Student: The target is an acyl carrier protein from Actinomycetes.

Target sequence: MTSPHTVEHTVLTVLSQILATTADDLRANPVLANYEWDSYSSLEALAQLESDLGIRFDLRAFNAASTVDDVIALAA

Starting nanobody, numbered sequentially along the chain: EVQLVESGGGLVQAGGSLGLSCSASGLTSPIAIYGWYRQAPGKQREFVARIFGSGRTEYADTVKGRFTISRDNAKNTVYLQMNSLKPEDTAVYYCSSLTENFEEYWGQGTLVTVSS

Folding the sequences together gives this model.
């Protein structure tokens, strides 16, 4: 249903908006702790990604995500 | 034990208004996101509205301009004001909460019936 390219694109789009950065910056600097990644921003990202991708995340796994790649893998 | 209890459901004429509320009890951490979802007979549960701790709100396209979500943090309560109701708004409405510790809770649902 959702392709890996579409998942990556959606994750980068949502994260760049919430963290006030660009997709290119996130690709180059994928460690989420380097941004304002706190419980509020991460929960906002979770809610938006669930809506955009039509999925439900494992909440503990999402809370444990440390990189952009972790979030992409959880969404796949 | 955390419990979410919806109230305010009932029968209303098309074009009418109805207010729902949902109270949370037994919380061990603050609620970051409240949401409202609905499920009509024979359909999948769908998103209606959510409100973040910041006060930011999001709505499904089908309800924008007609529904308003709000929260009272002192009462651990979320509200859904539904105006200009249509028969297609008939559904069981569920409140949800997502705590700051990534704990998710759901209410049992309250039935809203909109007659033409």
């Amino acid at each position: 249903m959702t392709s890996p390219h579409t998942v990556e694109h959606t994750v980068l789009t949502v994260l760049s908006q919430i963290l006030a950065t660009t997709a290119d910056d996130l690709r180059a600097n994928p460690v989420l702790a380097n941004y304002e990644w706190d419980s509020y921003s991460s929960l906002e990202a979770l809610a938006q990604l669930e809506s955009d991708l039509g999925i439900r995340f494992d909440l503990r796994a999402f809370n444990a995500a440390s990189t952009v790649d972790d979030v992409i893998a959880l969404a796949a | 034990e955390v419990q979410l209890v919806e109230s305010g459901g009932g029968l209303v004429q098309a074009g009418g208004s109805l207010g729902l509320s949902c109270s949370a009890s037994g919380l061990t951490s603050p609620i970051a996101i409240y949401g409202w979802y609905r499920q009509a007979p024979g359909k999948q549960r769908e998103f209606v509205a959510r409100i973040f701790g910041s006060g930011r709100t999001e709505y499904a396209d089908t309800v924008k301009g007609r529904f308003t979500i709000s929260r009272d943090n002192a009462k651990n309560t979320v509200y859904l004001q539904m105006n200009s109701l249509k028969p297609e708004d008939t559904a069981v409405y569920y409140c949800s909460s997502l705590t700051e510790n990534f704990e998710e809770y759901w209410g049992q649902g309250t039935l809203v019936t909109v007659s033409s």

However plausible they seem, all structures and binding effects here are computed, not measured.

True or false: the A32V mutant is predicted to bind less tightly than the starting nanobody.

Tutor: False; it is predicted to bind more tightly. Ala32, in the binder's CDR1, only grazes the target's Leu43. Valine rests against both Leu43 and Tyr40, so its two extra methyl groups probably cover more of this hydrophobic patch. This mutant becomes the parent sequence.

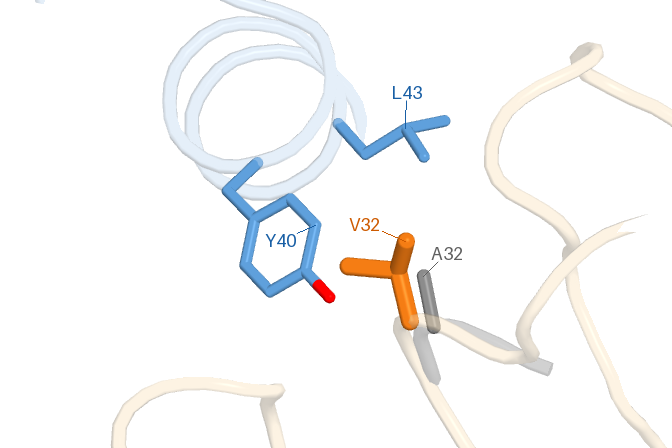
A32V beside target Tyr40 and Leu43, with the old side chain gray, the new one orange and target residues blue. Dashes in these pictures mark polar contacts in a single prediction; some don't hold up in repeat predictions, and the text doesn't count them.

Student: How is binding affected by I33V, R50Y, F52Y and E58Q together?

Tutor: Very negatively in the prediction, which yields no reliable complex. In the parent, binder Ile33 meets the target's Leu43, while CDR2's Phe52 lies against Glu44 and Ala47. Binder Arg50 and Glu58 make only glancing contact. Two tyrosines may crowd CDR2, but four simultaneous replacements hide the cause. The parent sequence stays.

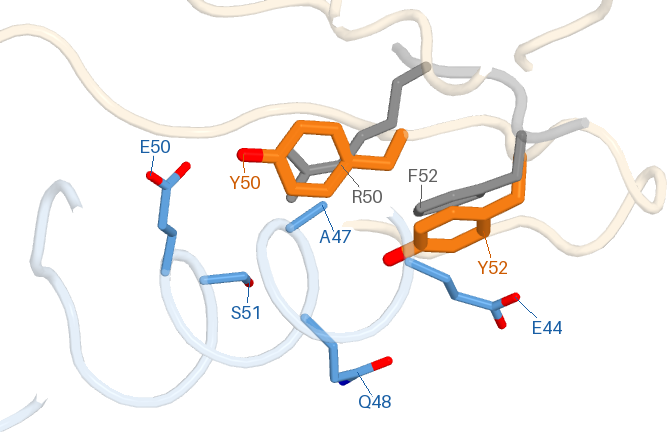
F52Y and R50Y near target Glu44, Ala47, Gln48, Glu50 and Ser51.

Student: If we make F102T, do we lose affinity?

Tutor: Yes, predicted affinity falls sharply. Phe102, in CDR3, nestles among the target's Ser42, Leu43, Leu46, Phe62 and Asn63. Small, polar threonine presumably cannot fill the space that ring occupies, and the mutant finds no convincing placement. We keep phenylalanine.

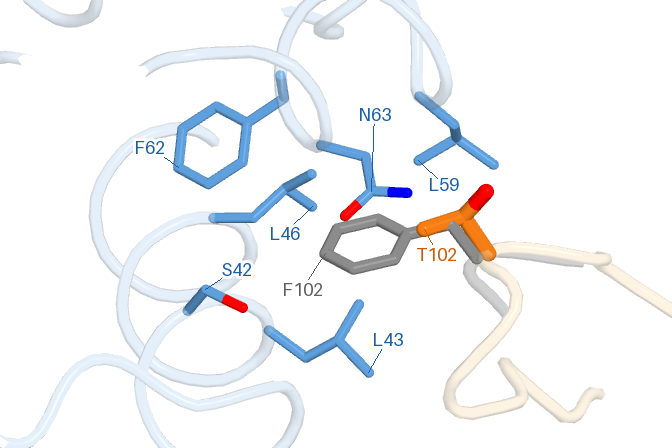
F102T overlaid on the parent's pose, near target Leu43, Leu46, Phe62 and Asn63.

Student: Any binding benefit from F52R?

Tutor: None; it is a major predicted liability. Binder Phe52 covers the target's Glu44 and Ala47. Arginine might seem a natural partner for glutamate, yet no dependable binding mode emerges. Perhaps a long, charged side chain suits the small, nonpolar Ala47 poorly. The replacement is dropped.

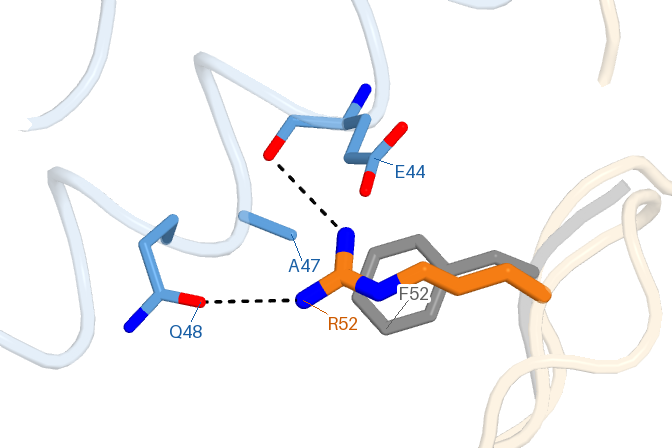
F52R near target Glu44, Ala47 and Gln48.

Student: Pick the word for the E58L mutant's binding: stronger or weaker?

Tutor: Stronger, as modelled. Binder Glu58 just brushes the target's Gln48, whereas leucine settles against it. Binder Arg50 also gains a salt bridge to target Glu50, although it now sits near the target's like-charged Arg56. Closer packing and one less negative charge facing an acidic helix may both help. E58L joins the parent sequence.

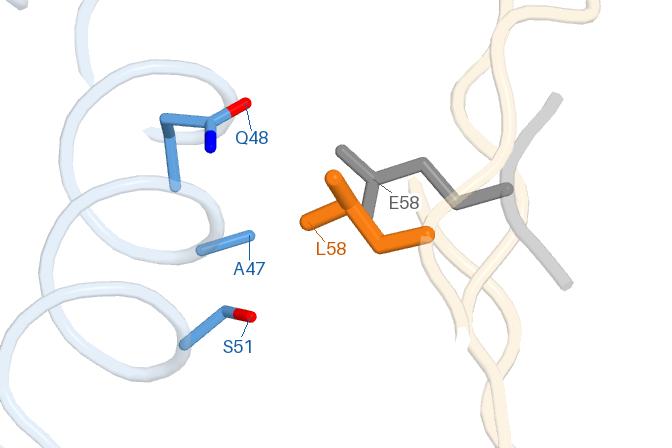
E58L near target Ala47, Gln48 and Ser51.

Student: True or false: combining I33T, R50F, F52I and F102M gives looser binding than the parent's.

Tutor: True, far looser by prediction, with no trustworthy complex. The binder gives up Arg50's salt bridge and the Phe102 ring, while altering its contacts with target Leu43 at position 33 and with Glu44 and Ala47 at position 52. No single replacement can be blamed, and none is kept.

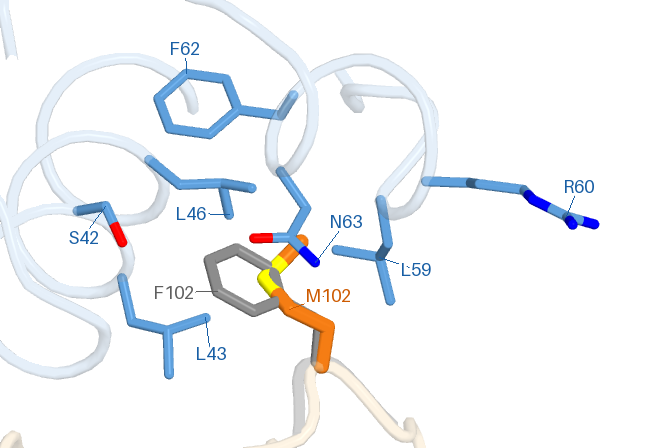
F102M overlaid on the parent's pose, near target Leu43, Leu46, Phe62 and Asn63.

Student: What do V32I, R56I, L98H and F102L together do to binding?

Tutor: They are predicted to damage it badly, leaving the binder's position unresolved. Binder Val32, Leu98 and Phe102 all touch the target's Leu43, so three sides of one hydrophobic cluster change at once, with polar histidine entering it. Isoleucine also cannot make binder Arg56's hydrogen bond to target Gln48. Any of these could matter, and the parent stands.

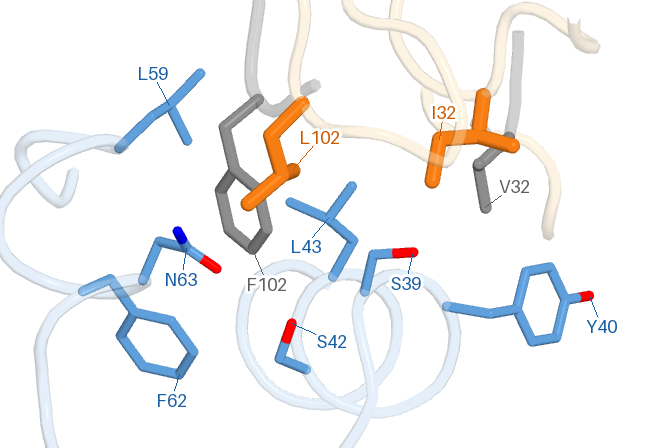
F102L and V32I near target Tyr40, Leu43, Leu59 and Phe62.

Student: If we make F52L, does affinity drop?

Tutor: No, predicted affinity rises greatly. Leucine touches the same target residues as phenylalanine, Glu44 and Ala47, but other contacts appear. Binder Ser54 hydrogen-bonds to Glu44, Leu58 reaches Ala47, and Phe102 regains contact with the target's Phe62. A smaller side chain that is still nonpolar may let CDR2 seat more snugly on the helix. F52L is carried forward.

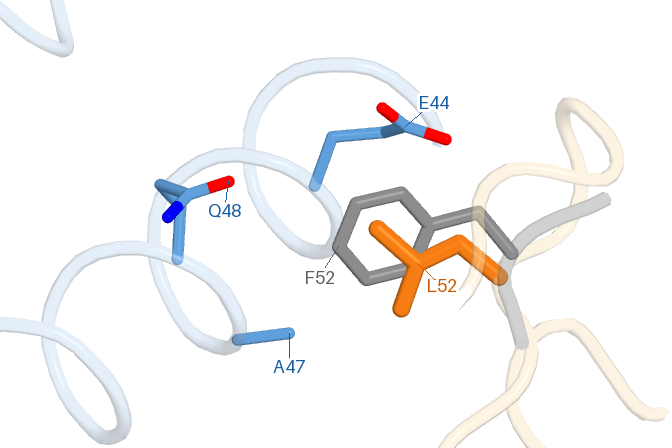
F52L near target Glu44, Ala47 and Gln48.

Student: Does Y34M bring any binding benefit?

Tutor: No benefit and no harm are predicted. Neither tyrosine nor methionine at this CDR1 position keeps a lasting contact with the target, which probably explains the indifference. The parent sequence retains Tyr34.

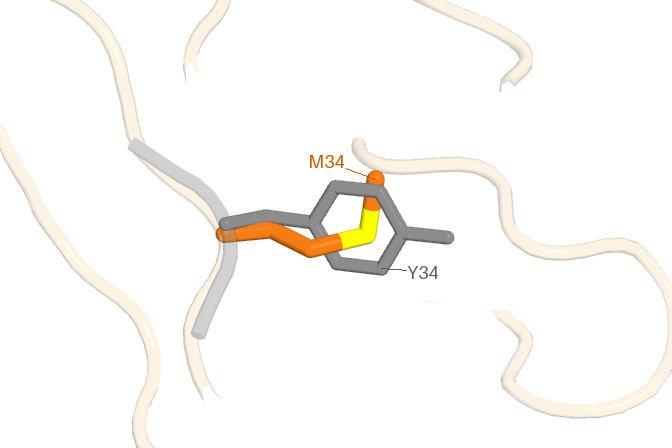
Y34M, with no target residue close enough to be drawn.

Student: Stronger or weaker: which describes the R50L mutant's binding?

Tutor: Much weaker, the prediction says. Leucine still touches the target's Ala47, as arginine does, but cannot form the salt bridge to target Glu50. Binder Leu52 also loses its contact with Ala47. The charge pair seems to help hold CDR2 in place, so Arg50 stays.

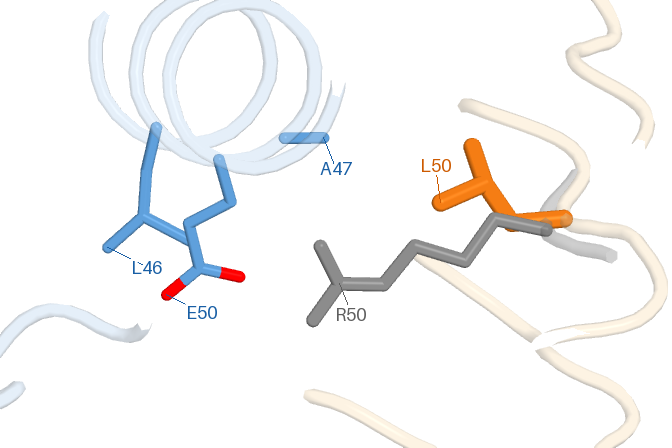
R50L near target Leu46, Ala47 and Glu50.

Student: True or false: F102L on its own binds less tightly than the parent.

Tutor: True, and the predicted loss is large. Leucine keeps contact with the target's Leu43 and Asn63 and picks up Arg60, but misses Ser39 and Phe62. Binder Glu104 also comes away from target Leu59. Hydrophobicity alone appears insufficient here; the broad, flat ring probably matters. Phe102 remains.

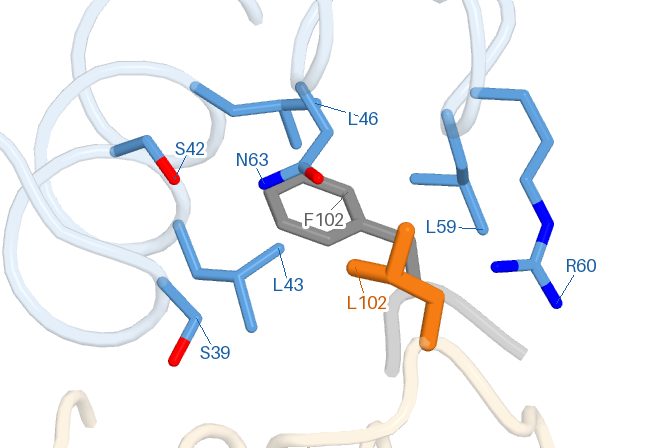
F102L near target Ser39, Leu43, Arg60 and Asn63.

Student: How is binding affected by V32Y, L52F, S54N and E104R in combination?

Tutor: The predicted effect is strongly negative, and no credible complex forms. Binder Glu104 makes a salt bridge with the target's Arg56, so arginine there would turn attraction into repulsion. The mutant also undoes the favorable Leu52, alters Ser54's hydrogen bonding to target Glu44, and puts a large ring where Val32 fits. Their effects cannot be separated, and all are discarded.

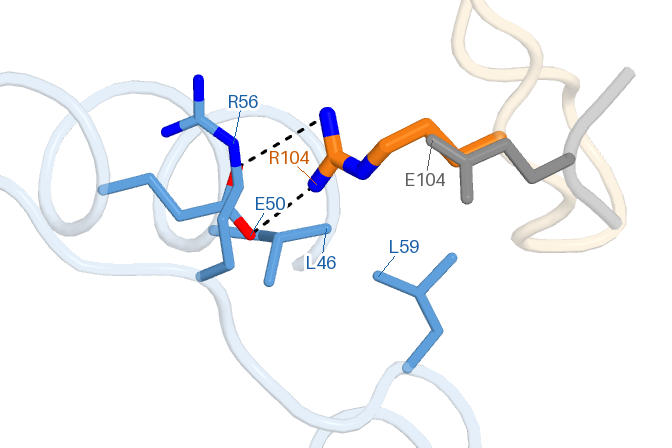
E104R near target Leu46, Glu50, Arg56 and Leu59.

Student: Do we lose affinity with N101E?

Tutor: No, predicted affinity is kept. Although it lies next to Phe102 in CDR3, position 101 has no persistent target contact as either asparagine or glutamate, so the new charge probably goes unnoticed. The parent sequence is unchanged.

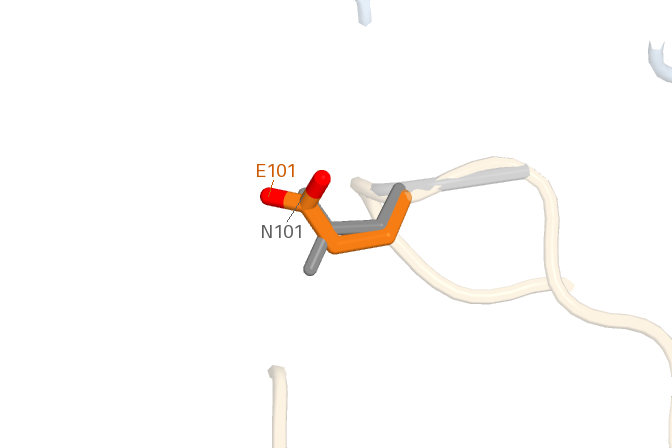
N101E, with no target residue within drawing range.

Student: Any binding benefit from I33Q?

Tutor: Neither benefit nor harm, as computed. Glutamine preserves Ile33's contact with the target's Leu43 and adds a hydrogen bond to that residue's backbone, while binder Phe102 loses touch with target Phe62. Gains and losses may cancel, especially since an amide must shed water to form such a bond. We stay with Ile33.

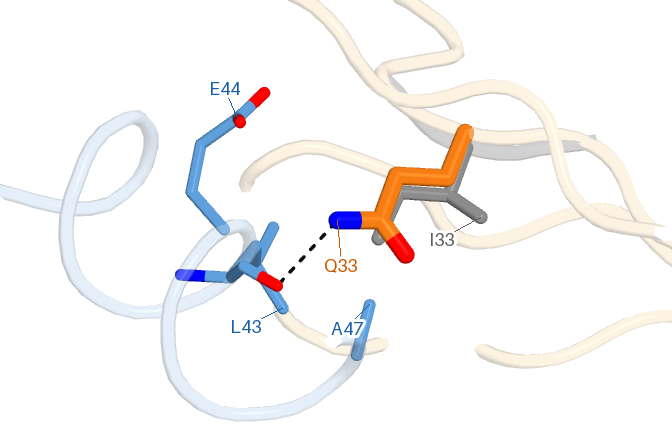
I33Q near target Leu43, Glu44 and Ala47.

Student: With S29V, L98I, E100S and N101E together, is binding stronger or weaker?

Tutor: Stronger in the prediction, though the contacts don't show why. Binder Ile98 meets the target's Leu43 and Leu59 just as leucine does. Position 100 only skims the target before and after, positions 29 and 101 make no steady contact, and Phe102 loses target Phe62. N101E alone is neutral, but the other three are not isolated, so the credit goes to the group. All four enter the parent sequence.

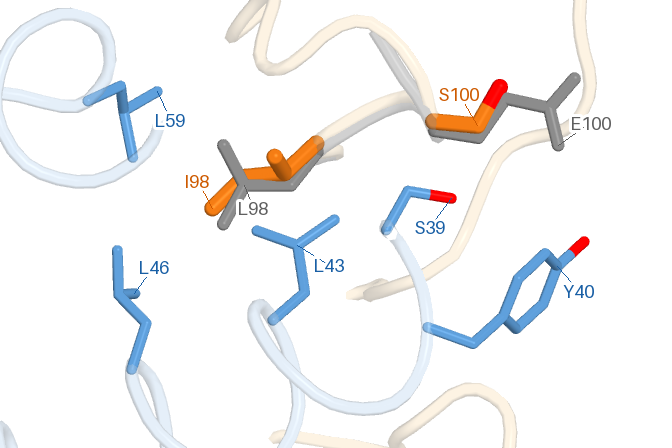
L98I and E100S near target Ser39, Tyr40, Leu43 and Leu59.

Student: True or false: a mutant with V32F, S54R, I98L and F102K binds less tightly than this parent.

Tutor: True; predicted binding is far poorer, with no well-defined complex. Lysine brings a charge where the binder's Phe102 ring meets target Leu43, a plausible problem. But the mutant also enlarges Val32, replaces Ser54's short hydrogen-bonding side chain at target Glu44, and reverts position 98, so the cause is uncertain. We keep the parent.

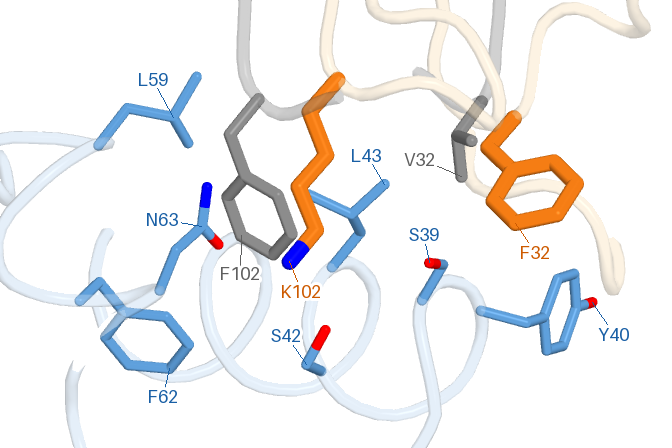
F102K and V32F near target Tyr40, Leu43, Phe62 and Asn63.

Student: How does S100T affect binding?

Tutor: It doesn't, really, according to the prediction. Binder Ser100 lightly brushes the target's Ser39 and Leu43, while threonine leans on Tyr40 instead. That small contact, probably at the rim of the interface, brings no clear gain. Ser100 stays.

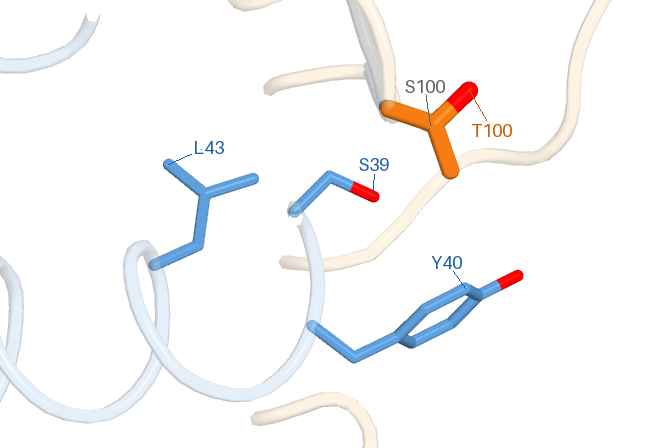
S100T near target Ser39, Tyr40 and Leu43.

Student: If we make F102D, do we lose affinity?

Tutor: Yes, predicted affinity plunges, and the binder cannot be placed with confidence. Phe102 lies against the target's Ser39, Leu43 and Asn63. Aspartate removes the ring and would put a short, charged group beside nonpolar Leu43, which is likely costly even with target Arg60 nearby. It is not adopted.

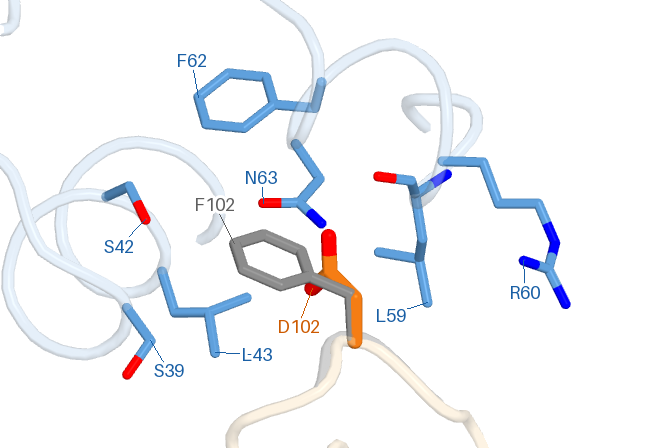
F102D overlaid on the parent's pose, near target Ser39, Leu43, Arg60 and Asn63.

Student: Which design comes out best overall?

Tutor: The one carrying S29V, A32V, F52L, E58L, L98I, E100S and N101E. It is predicted to bind far better than the starting nanobody, with a confidently modelled interface.

Its sequence: EVQLVESGGGLVQAGGSLGLSCSASGLTVPIVIYGWYRQAPGKQREFVARILGSGRTLYADTVKGRFTISRDNAKNTVYLQMNSLKPEDTAVYYCSSITSEFEEYWGQGTLVTVSS

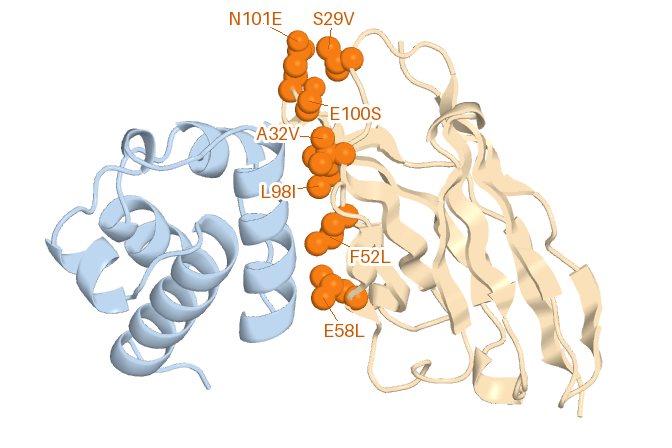
The whole final complex, with the target pale blue, the binder pale orange and side chains that differ from the start as orange spheres.

Student: So what does this target want from a binder?

Tutor: The predictions favor a largely hydrophobic cluster around the target's Leu43, built from binder Val32, Ile33, Ile98 and Phe102. Valine at 32 also reaches target Tyr40, Ile98 reaches Leu59, and position 33 tolerates glutamine. Position 102 looks especially demanding: threonine, leucine and aspartate each do far worse than phenylalanine.

Along the target's Glu44, Ala47 and Gln48, the predictions favor leucines at binder positions 52 and 58. Polar contacts surround them. Binder Arg50 pairs with target Glu50, Ser54 hydrogen-bonds to Glu44, and binder Arg56 engages Glu44 and Gln48. The target's own Arg56 is met by binder Glu104 and framework Tyr37. Of these polar positions, only 50 is tested alone.

Binder positions 34, 100 and 101 accept the single replacements tried. The predictions argue against losing the ring at 102, removing the positive charge at 50, or putting phenylalanine or arginine at 52, where a compact, nonpolar leucine does best.